Designing an antibody Fv against a Dabb family protein

The target is a Dabb family protein from Vibrionaceae: MIKRILMLKFKYQADAKAVNDILLQMKSLSSKIDGITSVDSGVVQSPEGMNKGFTHIVQLIFTDKDAHQRYLPHPEHDAVKKLCMPIIEDMLIFDYEV

The starting Fv, with heavy (HC) and light (LC) chains each numbered sequentially, is: VH: EVQLQESGPSLVKPSQTLSLTCSVTGDSITRGRWNWIRKFPGNKLEYMGYIFIEDFTLYNPSLESRISITRDTSKNQYYLQLNSVTTEDTATYFCARLGNRSPDNYWGQGTTLTVSS VL: QAVVTQESALTTSPGETVTLTCRSSTGAVTERTGVNWVQEKPDHLFTGLIGGTSNRVPGVPARFSGSLIGDKAALTITGAQTEDEAIYFCALSHNYLWVFGGGTKLTVL

Structure prediction before any mutation:
């Protein structure tokens, strides 16, 4: 099982509606790409303020390495990237096996 | 300190492909947006586009059919390719790092490229 | 298509304060717009002055400052010097891409 963690820092030009629309588009990938078990997202709740400007997290879970590899070049993944990348200031991507 | 330097040919024939390299030192191109800009004769600047995380690119719509920006993170270099050039593509080409809320505003020295028979 | 407008030319004298402006055809320049200022000297020497509307690039002299004045971005040179004679471009963010102005030729006499 492969997990992908995205930590998102949005451009200050991005309003709340644009951010919410992006999160909905990312969540929709579980219904459009085979081998995605789940997509979850969250808003920072860190009371210590050590989030370094990252405000949102997205977690994708893949059934196996083959599912993860098919996801990377997938047309539905590329379509979501075209919508979200312009409003992102910075992003951390962390893939690992569970 | 971030430093950028353009390299490539100074002359390209019409209908061919223009190819340029930007070599970056002082920071990793795996983070941030890395831009191409050109300056035409007559002092007009045109923003061409950028490359970003996961090789995501965004281009000036006027160039979208002809432009490609790519990178090689192992060499800390990014590239401009412009297909089907005409004499109107004669310009000085710059690579640059620009910021929205940060003081990032760093430019290469520019490289002049002439499109001529 | 957004058009970014700058004064074509300004003249000042050593020691004077001069302000260059940068206007968008699509609306007011605000804190949310992203603004960059760059100086061009002979031989295509581009030096970034201001990023993010008002953040001076490290090493740029303190006489250069960026701000918003009314609905425009502004670059102010407080106590202009003869070496400040140059062309000054602004860039505004529009649809998450940059659009450059036509540049202002500053003459210091």
């Amino acid at each position: 099982m492969i997990k992908r963690i995205l930590m998102l820092k949005f451009k200050y030009q991005a309003d709340a509606k644009a951010v919410n629309d992006i999160l909905l588009q990312m969540k929709s990938l579980s219904s459009k790409i085979d081998g995605i078990t789940s997509v979850d997202s969250g808003v920072v709740q860190s009371p210590e303020g050590m989030n370094k400007g990252f405000t949102h997290i997205v977690q994708l879970i893949f059934t196996d390495k083959d599912a993860h590899q098919r996801y990377l070049p997938h047309p539905e993944h590329d379509a979501v990237k075209k919508l979200c990348m312009p409003i992102i200031e910075d992003m951390l991507i962390f893939d690992y096996e569970v | 300190e971030v430093q950028l330097q353009e390299s490539g040919p100074s002359l390209v024939k019409p209908s061919q492909t223009l190819s340029l390299t930007c070599s970056v030192t002082g920071d990793s191109i795996t983070r941030g947006r890395w831009n191409w800009i050109r300056k035409f004769p007559g002092n007009k600047l045109e923003y061409m586009g950028y490359i970003f995380i996961e090789d995501f690119t965004l281009y000036n719509p006027s160039l979208e059919s002809r432009i490609s920006i790519t990178r090689d993170t192992s060499k800390n270099q990014y590239y401009l390719q412009l297909n089907s050039v005409t004499t109107e593509d004669t310009a000085t080409y710059f690579c640059a790092r620009l910021g929205n809320r940060s003081p990032d505003n760093y430019w290469g020295q520019g490289t002049t490229l002439t499109v001529s028979s | 298509q957004a058009v970014v407008t700058q004064e074509s030319a300004l003249t000042t004298s050593p020691g004077e304060t001069v302000t260059l402006t940068c206007r968008s055809s699509t609306g007011a320049v605000t804190e949310r717009t992203g603004v960059n200022w760059v100086q061009e000297k002979p031989d295509h020497l581009f030096t970034g002055l201001i990023g993010g509307t008002s953040n001076r690039v490290p090493g740029v002299p303190a006489r250069f400052s960026g701000s918003l004045i009314g609905d425009k971005a502004a670059l102010t040179i407080t106590g202009a010097q003869t070496e400040d004679e140059a062309i000054y471009f602004c860039a505004l963010s529009h649809n998450y891409l940059w659009v450059f102005g036509g540049g202002t030729k500053l003459t210091v006499l």

Every effect on binding described here comes from computed structures and interfaces, not from experiment.

The first variant carries HC I53Q in CDR-H2, where the isoleucine rests against the target's M91. The predicted outcome for engagement of the target is essentially no change. Glutamine hydrogen-bonds to the M91 backbone, apparently trading a nonpolar contact for a polar one of similar worth. The starting sequence remains the best design so far.

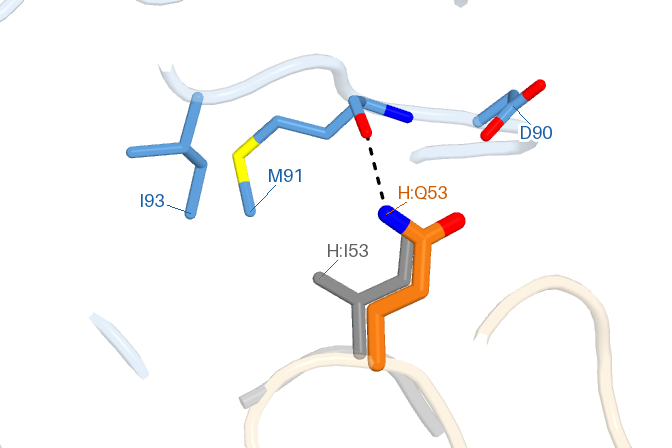
HC I53Q near the target's D90, M91 and I93, with the old side chain gray, the new one orange and target residues blue. Each close-up shows one of several predicted models, with close polar atoms joined by dashes; the text counts only contacts that most of the models share.

The next variant combines HC Y50D, LC E31D and LC Y96V. HC Y50 grazes the target's M85 and P86, LC E31 grazes its Y12, and LC Y96, in CDR-L3, lies against its Q13, P86 and I87. Computationally, this binder compares unfavorably with the best design so far and is dropped. HC D50 makes no lasting contact, and LC V96 no longer reaches I87. Thinner nonpolar coverage may be responsible, though the swaps cannot be separated.

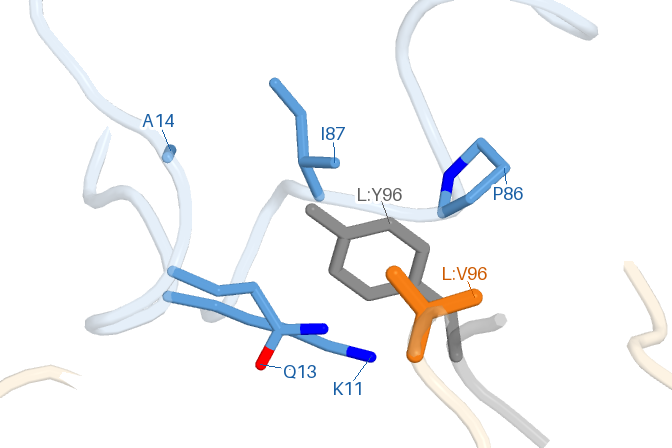
LC Y96V beside the target's Q13, P86 and I87.

HC F52V, HC F56R and LC Y96R come together. In CDR-H2, HC F52 covers the target's M85 and I88, while HC F56 covers its K81, K82, M85 and P86, next to LC Y96. This sequence is predicted to bind far more loosely and is discarded. No reliable bound structure emerges. Removing three aromatic rings while adding positive charge near lysines plausibly undermines the nonpolar patch.

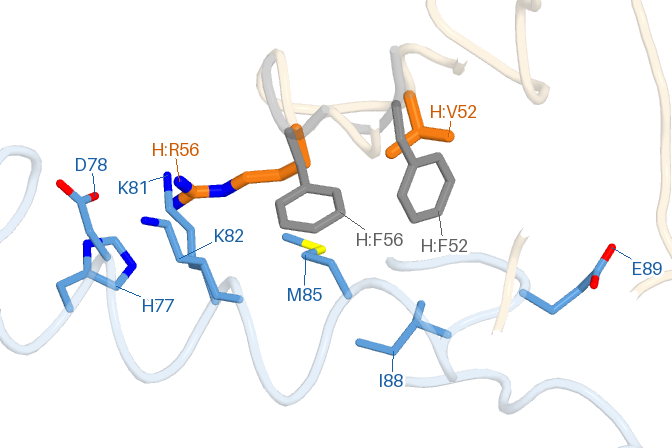
HC F56R and F52V, laid onto the earlier design's pose, near the target's K81, K82, M85 and I88.

LC Y96F removes only the hydroxyl from the ring touching the target's Q13, P86 and I87. The modelled outcome is no real change, and the swap is not kept. Phenylalanine retains P86 and I87 but lets go of Q13, and LC R32 loses a hydrogen bond to the target's A14 backbone. The hydroxyl seems dispensable.

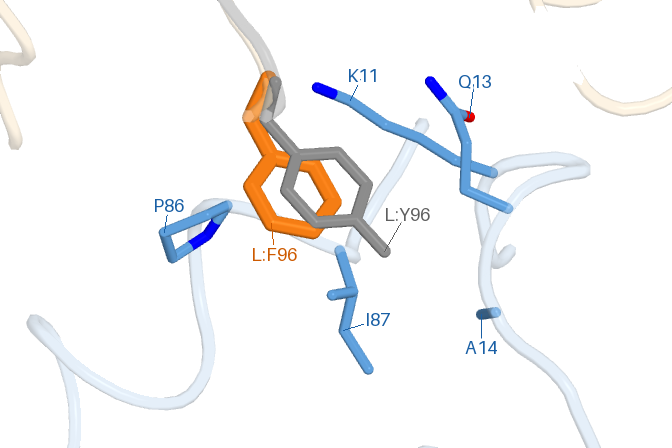
LC Y96F beside the target's Q13, P86 and I87.

LC E31R reverses a charge in CDR-L1, at a residue that only brushes the target's Y12. Computationally, it binds comparably to the best design so far, which stands. Arginine is just as distant from Y12, so this position probably lies too far out for its charge to matter.

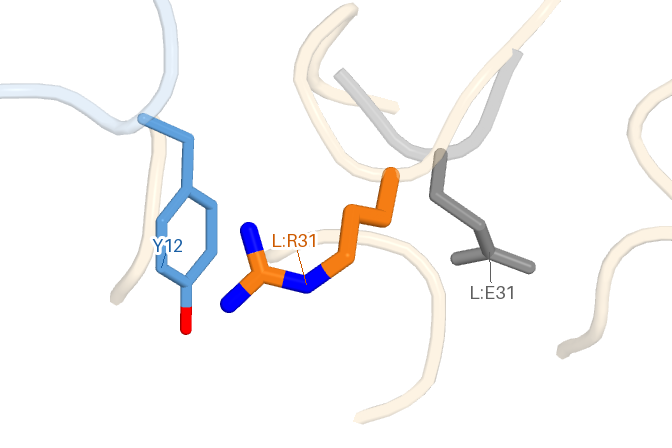
LC E31R near the target's Y12.

HC S102E replaces a CDR-H3 serine that has no lasting contact with the target. This sequence is predicted to bind more tightly and becomes the best design so far. Glutamate forms a salt bridge with the target's K9, and its backbone hydrogen-bonds to the target's E89, as does that of HC N100. These links to the target's strands appear to outweigh having two glutamates close together.

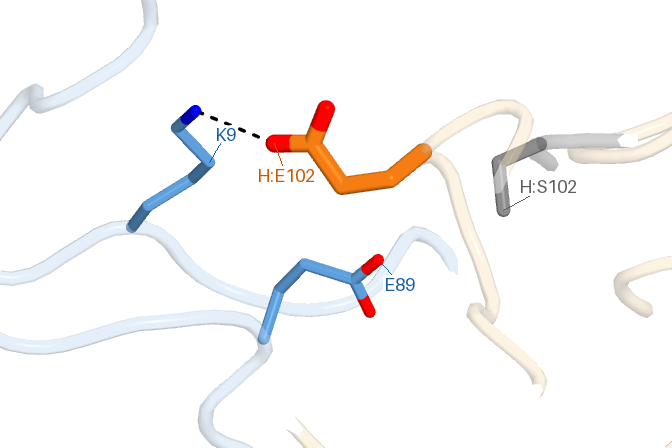
HC S102E with the target's K9 and E89.

HC F52L is paired with HC N100G. The phenylalanine sits on the target's M85 and I88, while the CDR-H3 asparagine touches its K11 and hydrogen-bonds with Y12 and E89. The predicted outcome is a large loss, and both swaps are dropped. The complex cannot be modelled with confidence. Leucine may cover the patch poorly, or glycine may loosen the loop while giving up side-chain contacts.

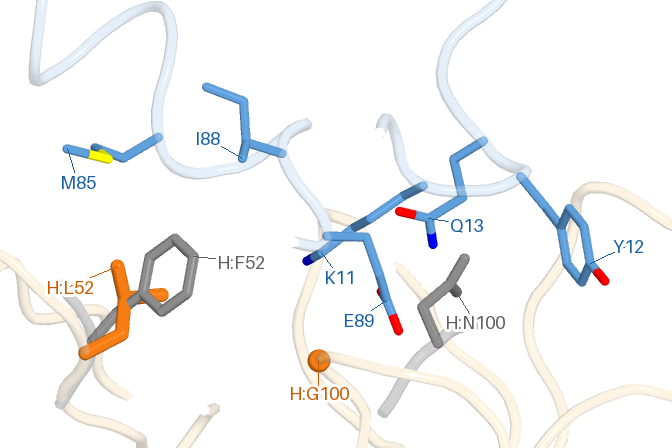
HC N100G and F52L, laid onto the earlier design's pose, near the target's K11, Y12, M85, I88 and E89.

LC S93E changes a CDR-L3 serine that hydrogen-bonds to the target's Q13. Computationally, this binder compares favorably with the best design so far and replaces it, retaining HC E102. The longer, acidic side chain lies along the target's K11 and forms a salt bridge with it. As at K9, giving a lysine a partner is the likely benefit.

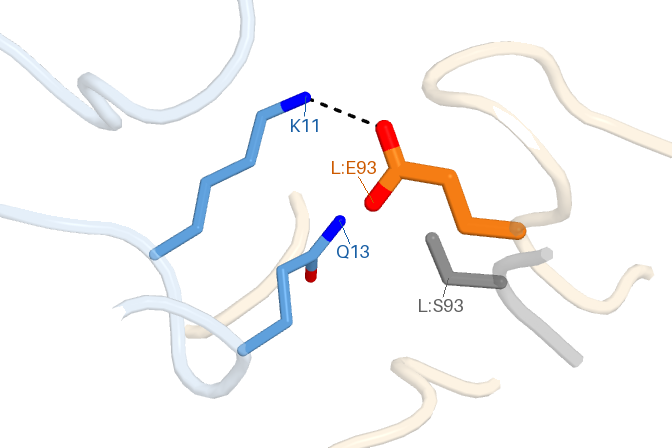
LC S93E with the target's K11 and Q13.

HC F56G strips away the ring now resting on the target's K82, M85 and P86. The sequence is predicted to bind more loosely and is set aside. Glycine holds none of these contacts. Because the swap comes alone, it is good evidence that this side chain matters, probably by burying the nonpolar surface at the end of the target's helix.

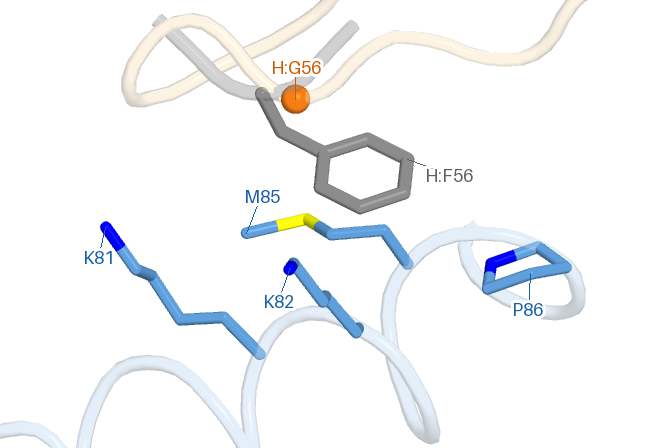
HC F56G near the target's K81, K82, M85 and P86.

Another variant joins HC F52Y, HC G99D and LC N55D. HC F52 covers the target's M85 and I88, whereas HC G99 and LC N55 just skim its E89 and Y12, respectively. The modelled outcome is a large loss, so none is kept. Yet HC Y52 adds hydrogen bonds to the I88 and E89 backbone, and HC D99 pairs with K11. LC D55 makes no lasting contact. HC N100 loses its hold on K11 and its bond to Y12, suggesting a disturbed CDR-H3, but the contacts do not fully explain so large a drop.

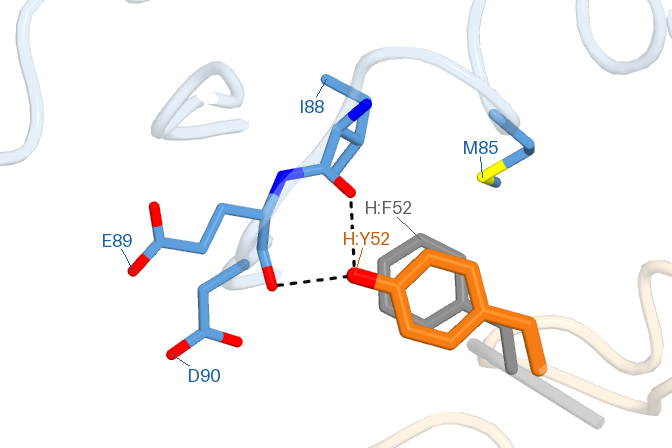
HC F52Y beside the target's M85, I88 and E89.

HC R101Q alters a CDR-H3 arginine that hydrogen-bonds to the target's F10 backbone and lies against its Y12 and E89. Computationally, binding is comparable, and the arginine stays. Glutamine still touches Y12 and E89, adds K11 and bonds to the Y12 backbone, while HC N100 loses two hydrogen bonds. The loop seems to redistribute its contacts without net gain.

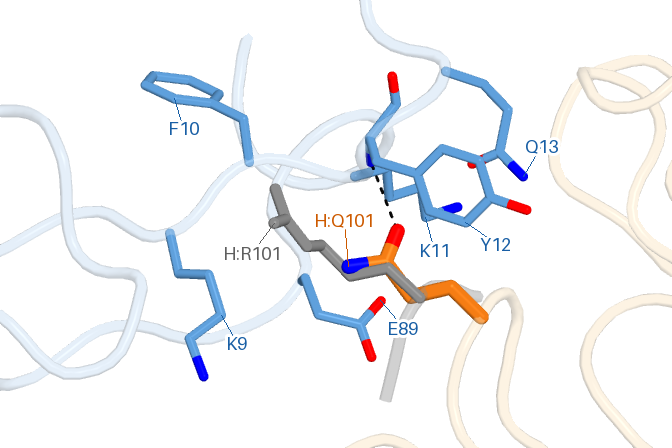
HC R101Q among the target's F10, K11, Y12 and E89.

HC R33H arrives with HC E54D. The CDR-H1 arginine bonds to the backbone of the target's M85 and I88 but sits near its positively charged K11. The CDR-H2 glutamate pairs with the target's R4 and touches K81 and I93. This sequence is predicted to bind more tightly, and both swaps join the best design so far. HC H33 rests on E89, and the shorter HC D54 forms a salt bridge with K81 instead of R4. Less repulsion at K11, the new pairing, or both could be responsible.

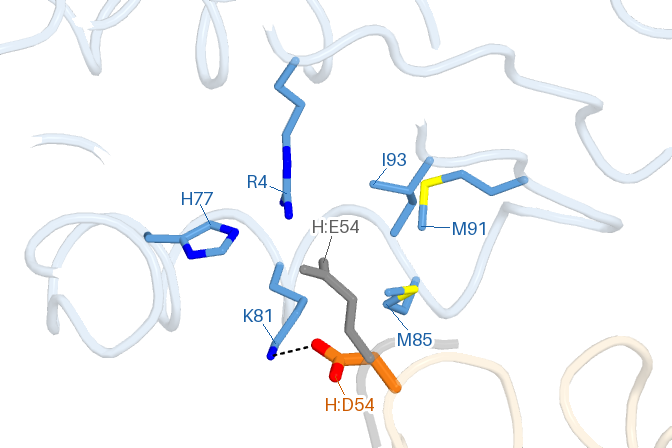
HC E54D near the target's R4, K81 and I93.

HC I53Q is tried in this newer background, where the isoleucine still touches the target's M91. The predicted outcome is no appreciable change, and the swap is left out. Glutamine again bonds to the M91 backbone, reinforcing the impression of an even trade.

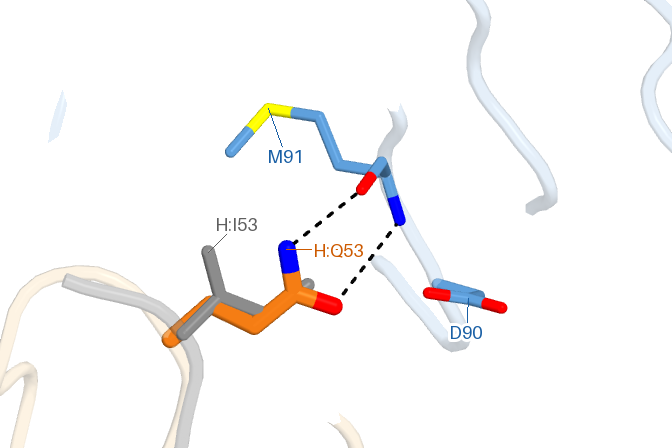
HC I53Q beside the target's D90 and M91.

HC R31I, HC Y50V and LC Y96F are combined. HC R31, in CDR-H1, now pairs with the target's D90 and touches L92. HC Y50 grazes K11, M85 and P86, and LC Y96 lies on Q13, P86 and I87. Computationally, this binder compares very unfavorably and is discarded, with no trustworthy complex to inspect. Since LC Y96F was tolerated alone earlier, suspicion falls on the lost salt bridge or the smaller residue at HC 50.

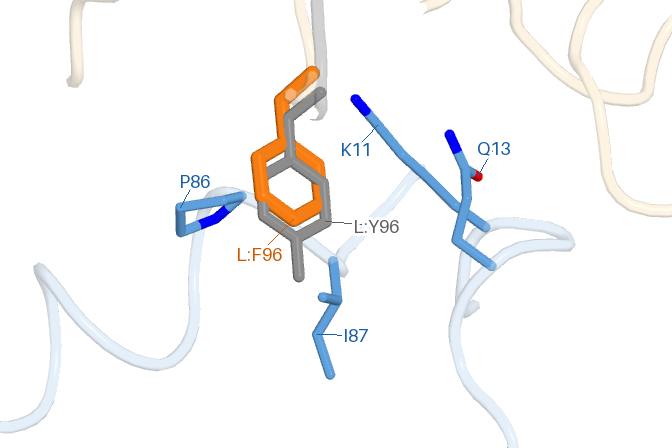
LC Y96F near the target's Q13, P86 and I87.

HC I53Q then accompanies LC T53R and LC Y96E. HC I53 touches the target's M91, LC T53 in CDR-L2 has no lasting contact, and LC Y96 covers Q13, P86 and I87. The sequence is predicted to bind more tightly, and all three swaps are kept. HC Q53 makes its familiar backbone bond, LC R53 lies against the target's Y12, and LC E96 hydrogen-bonds to Q13 while still touching P86 and I87. Because HC I53Q alone changed little, the LC swaps are the likelier contributors, though neither is isolated.

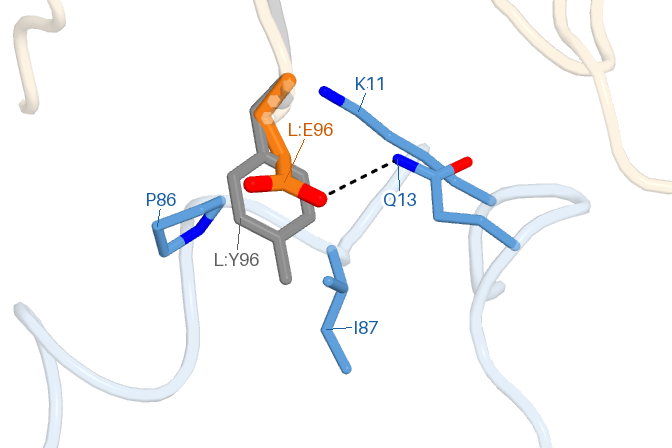
LC Y96E with the target's Q13, P86 and I87.

This is the best design overall, predicted to bind far better than the start. It carries HC R33H, I53Q, E54D and S102E, with LC T53R, S93E and Y96E: VH: EVQLQESGPSLVKPSQTLSLTCSVTGDSITRGHWNWIRKFPGNKLEYMGYIFQDDFTLYNPSLESRISITRDTSKNQYYLQLNSVTTEDTATYFCARLGNREPDNYWGQGTTLTVSS VL: QAVVTQESALTTSPGETVTLTCRSSTGAVTERTGVNWVQEKPDHLFTGLIGGRSNRVPGVPARFSGSLIGDKAALTITGAQTEDEAIYFCALEHNELWVFGGGTKLTVL

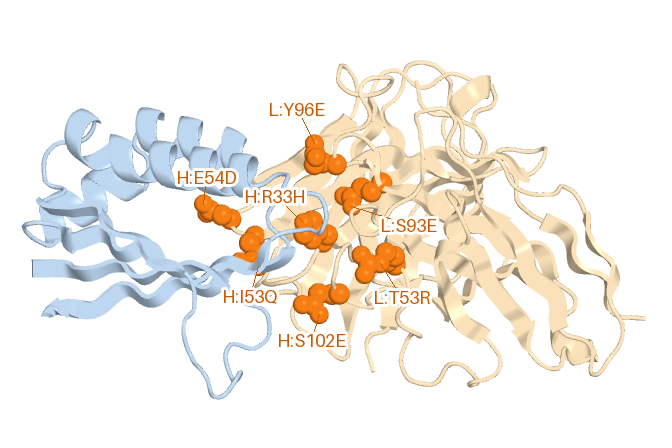
The final complex, with the target pale blue, the binder pale orange and the changed side chains as orange spheres.

The predictions favor acidic partners for the target's lysines, most clearly HC E102 for K9 and LC E93 for K11, and less certainly HC D54 for K81. They also favor phenylalanine at HC 52 and 56, covering the target's M85, P86 and I88. HC N100 and LC R32 supply hydrogen bonds along the target's Y12 to A14 loop, and HC R31 offers D90 a positive partner. LC 96 seems to need enough reach to touch both P86 and I87, but need not be aromatic. HC 53, HC 101 and LC 31 tolerate the alternatives tried.

The predictions argue against removing the HC F56 ring and, with less certainty because those swaps came in groups, against altering HC R31, Y50, F52 or N100. They also caution against simply adding acids: the variant with HC D99 fares badly despite a new salt bridge. Charge pairs appear to help most when the existing packing and CDR-H3 contacts survive.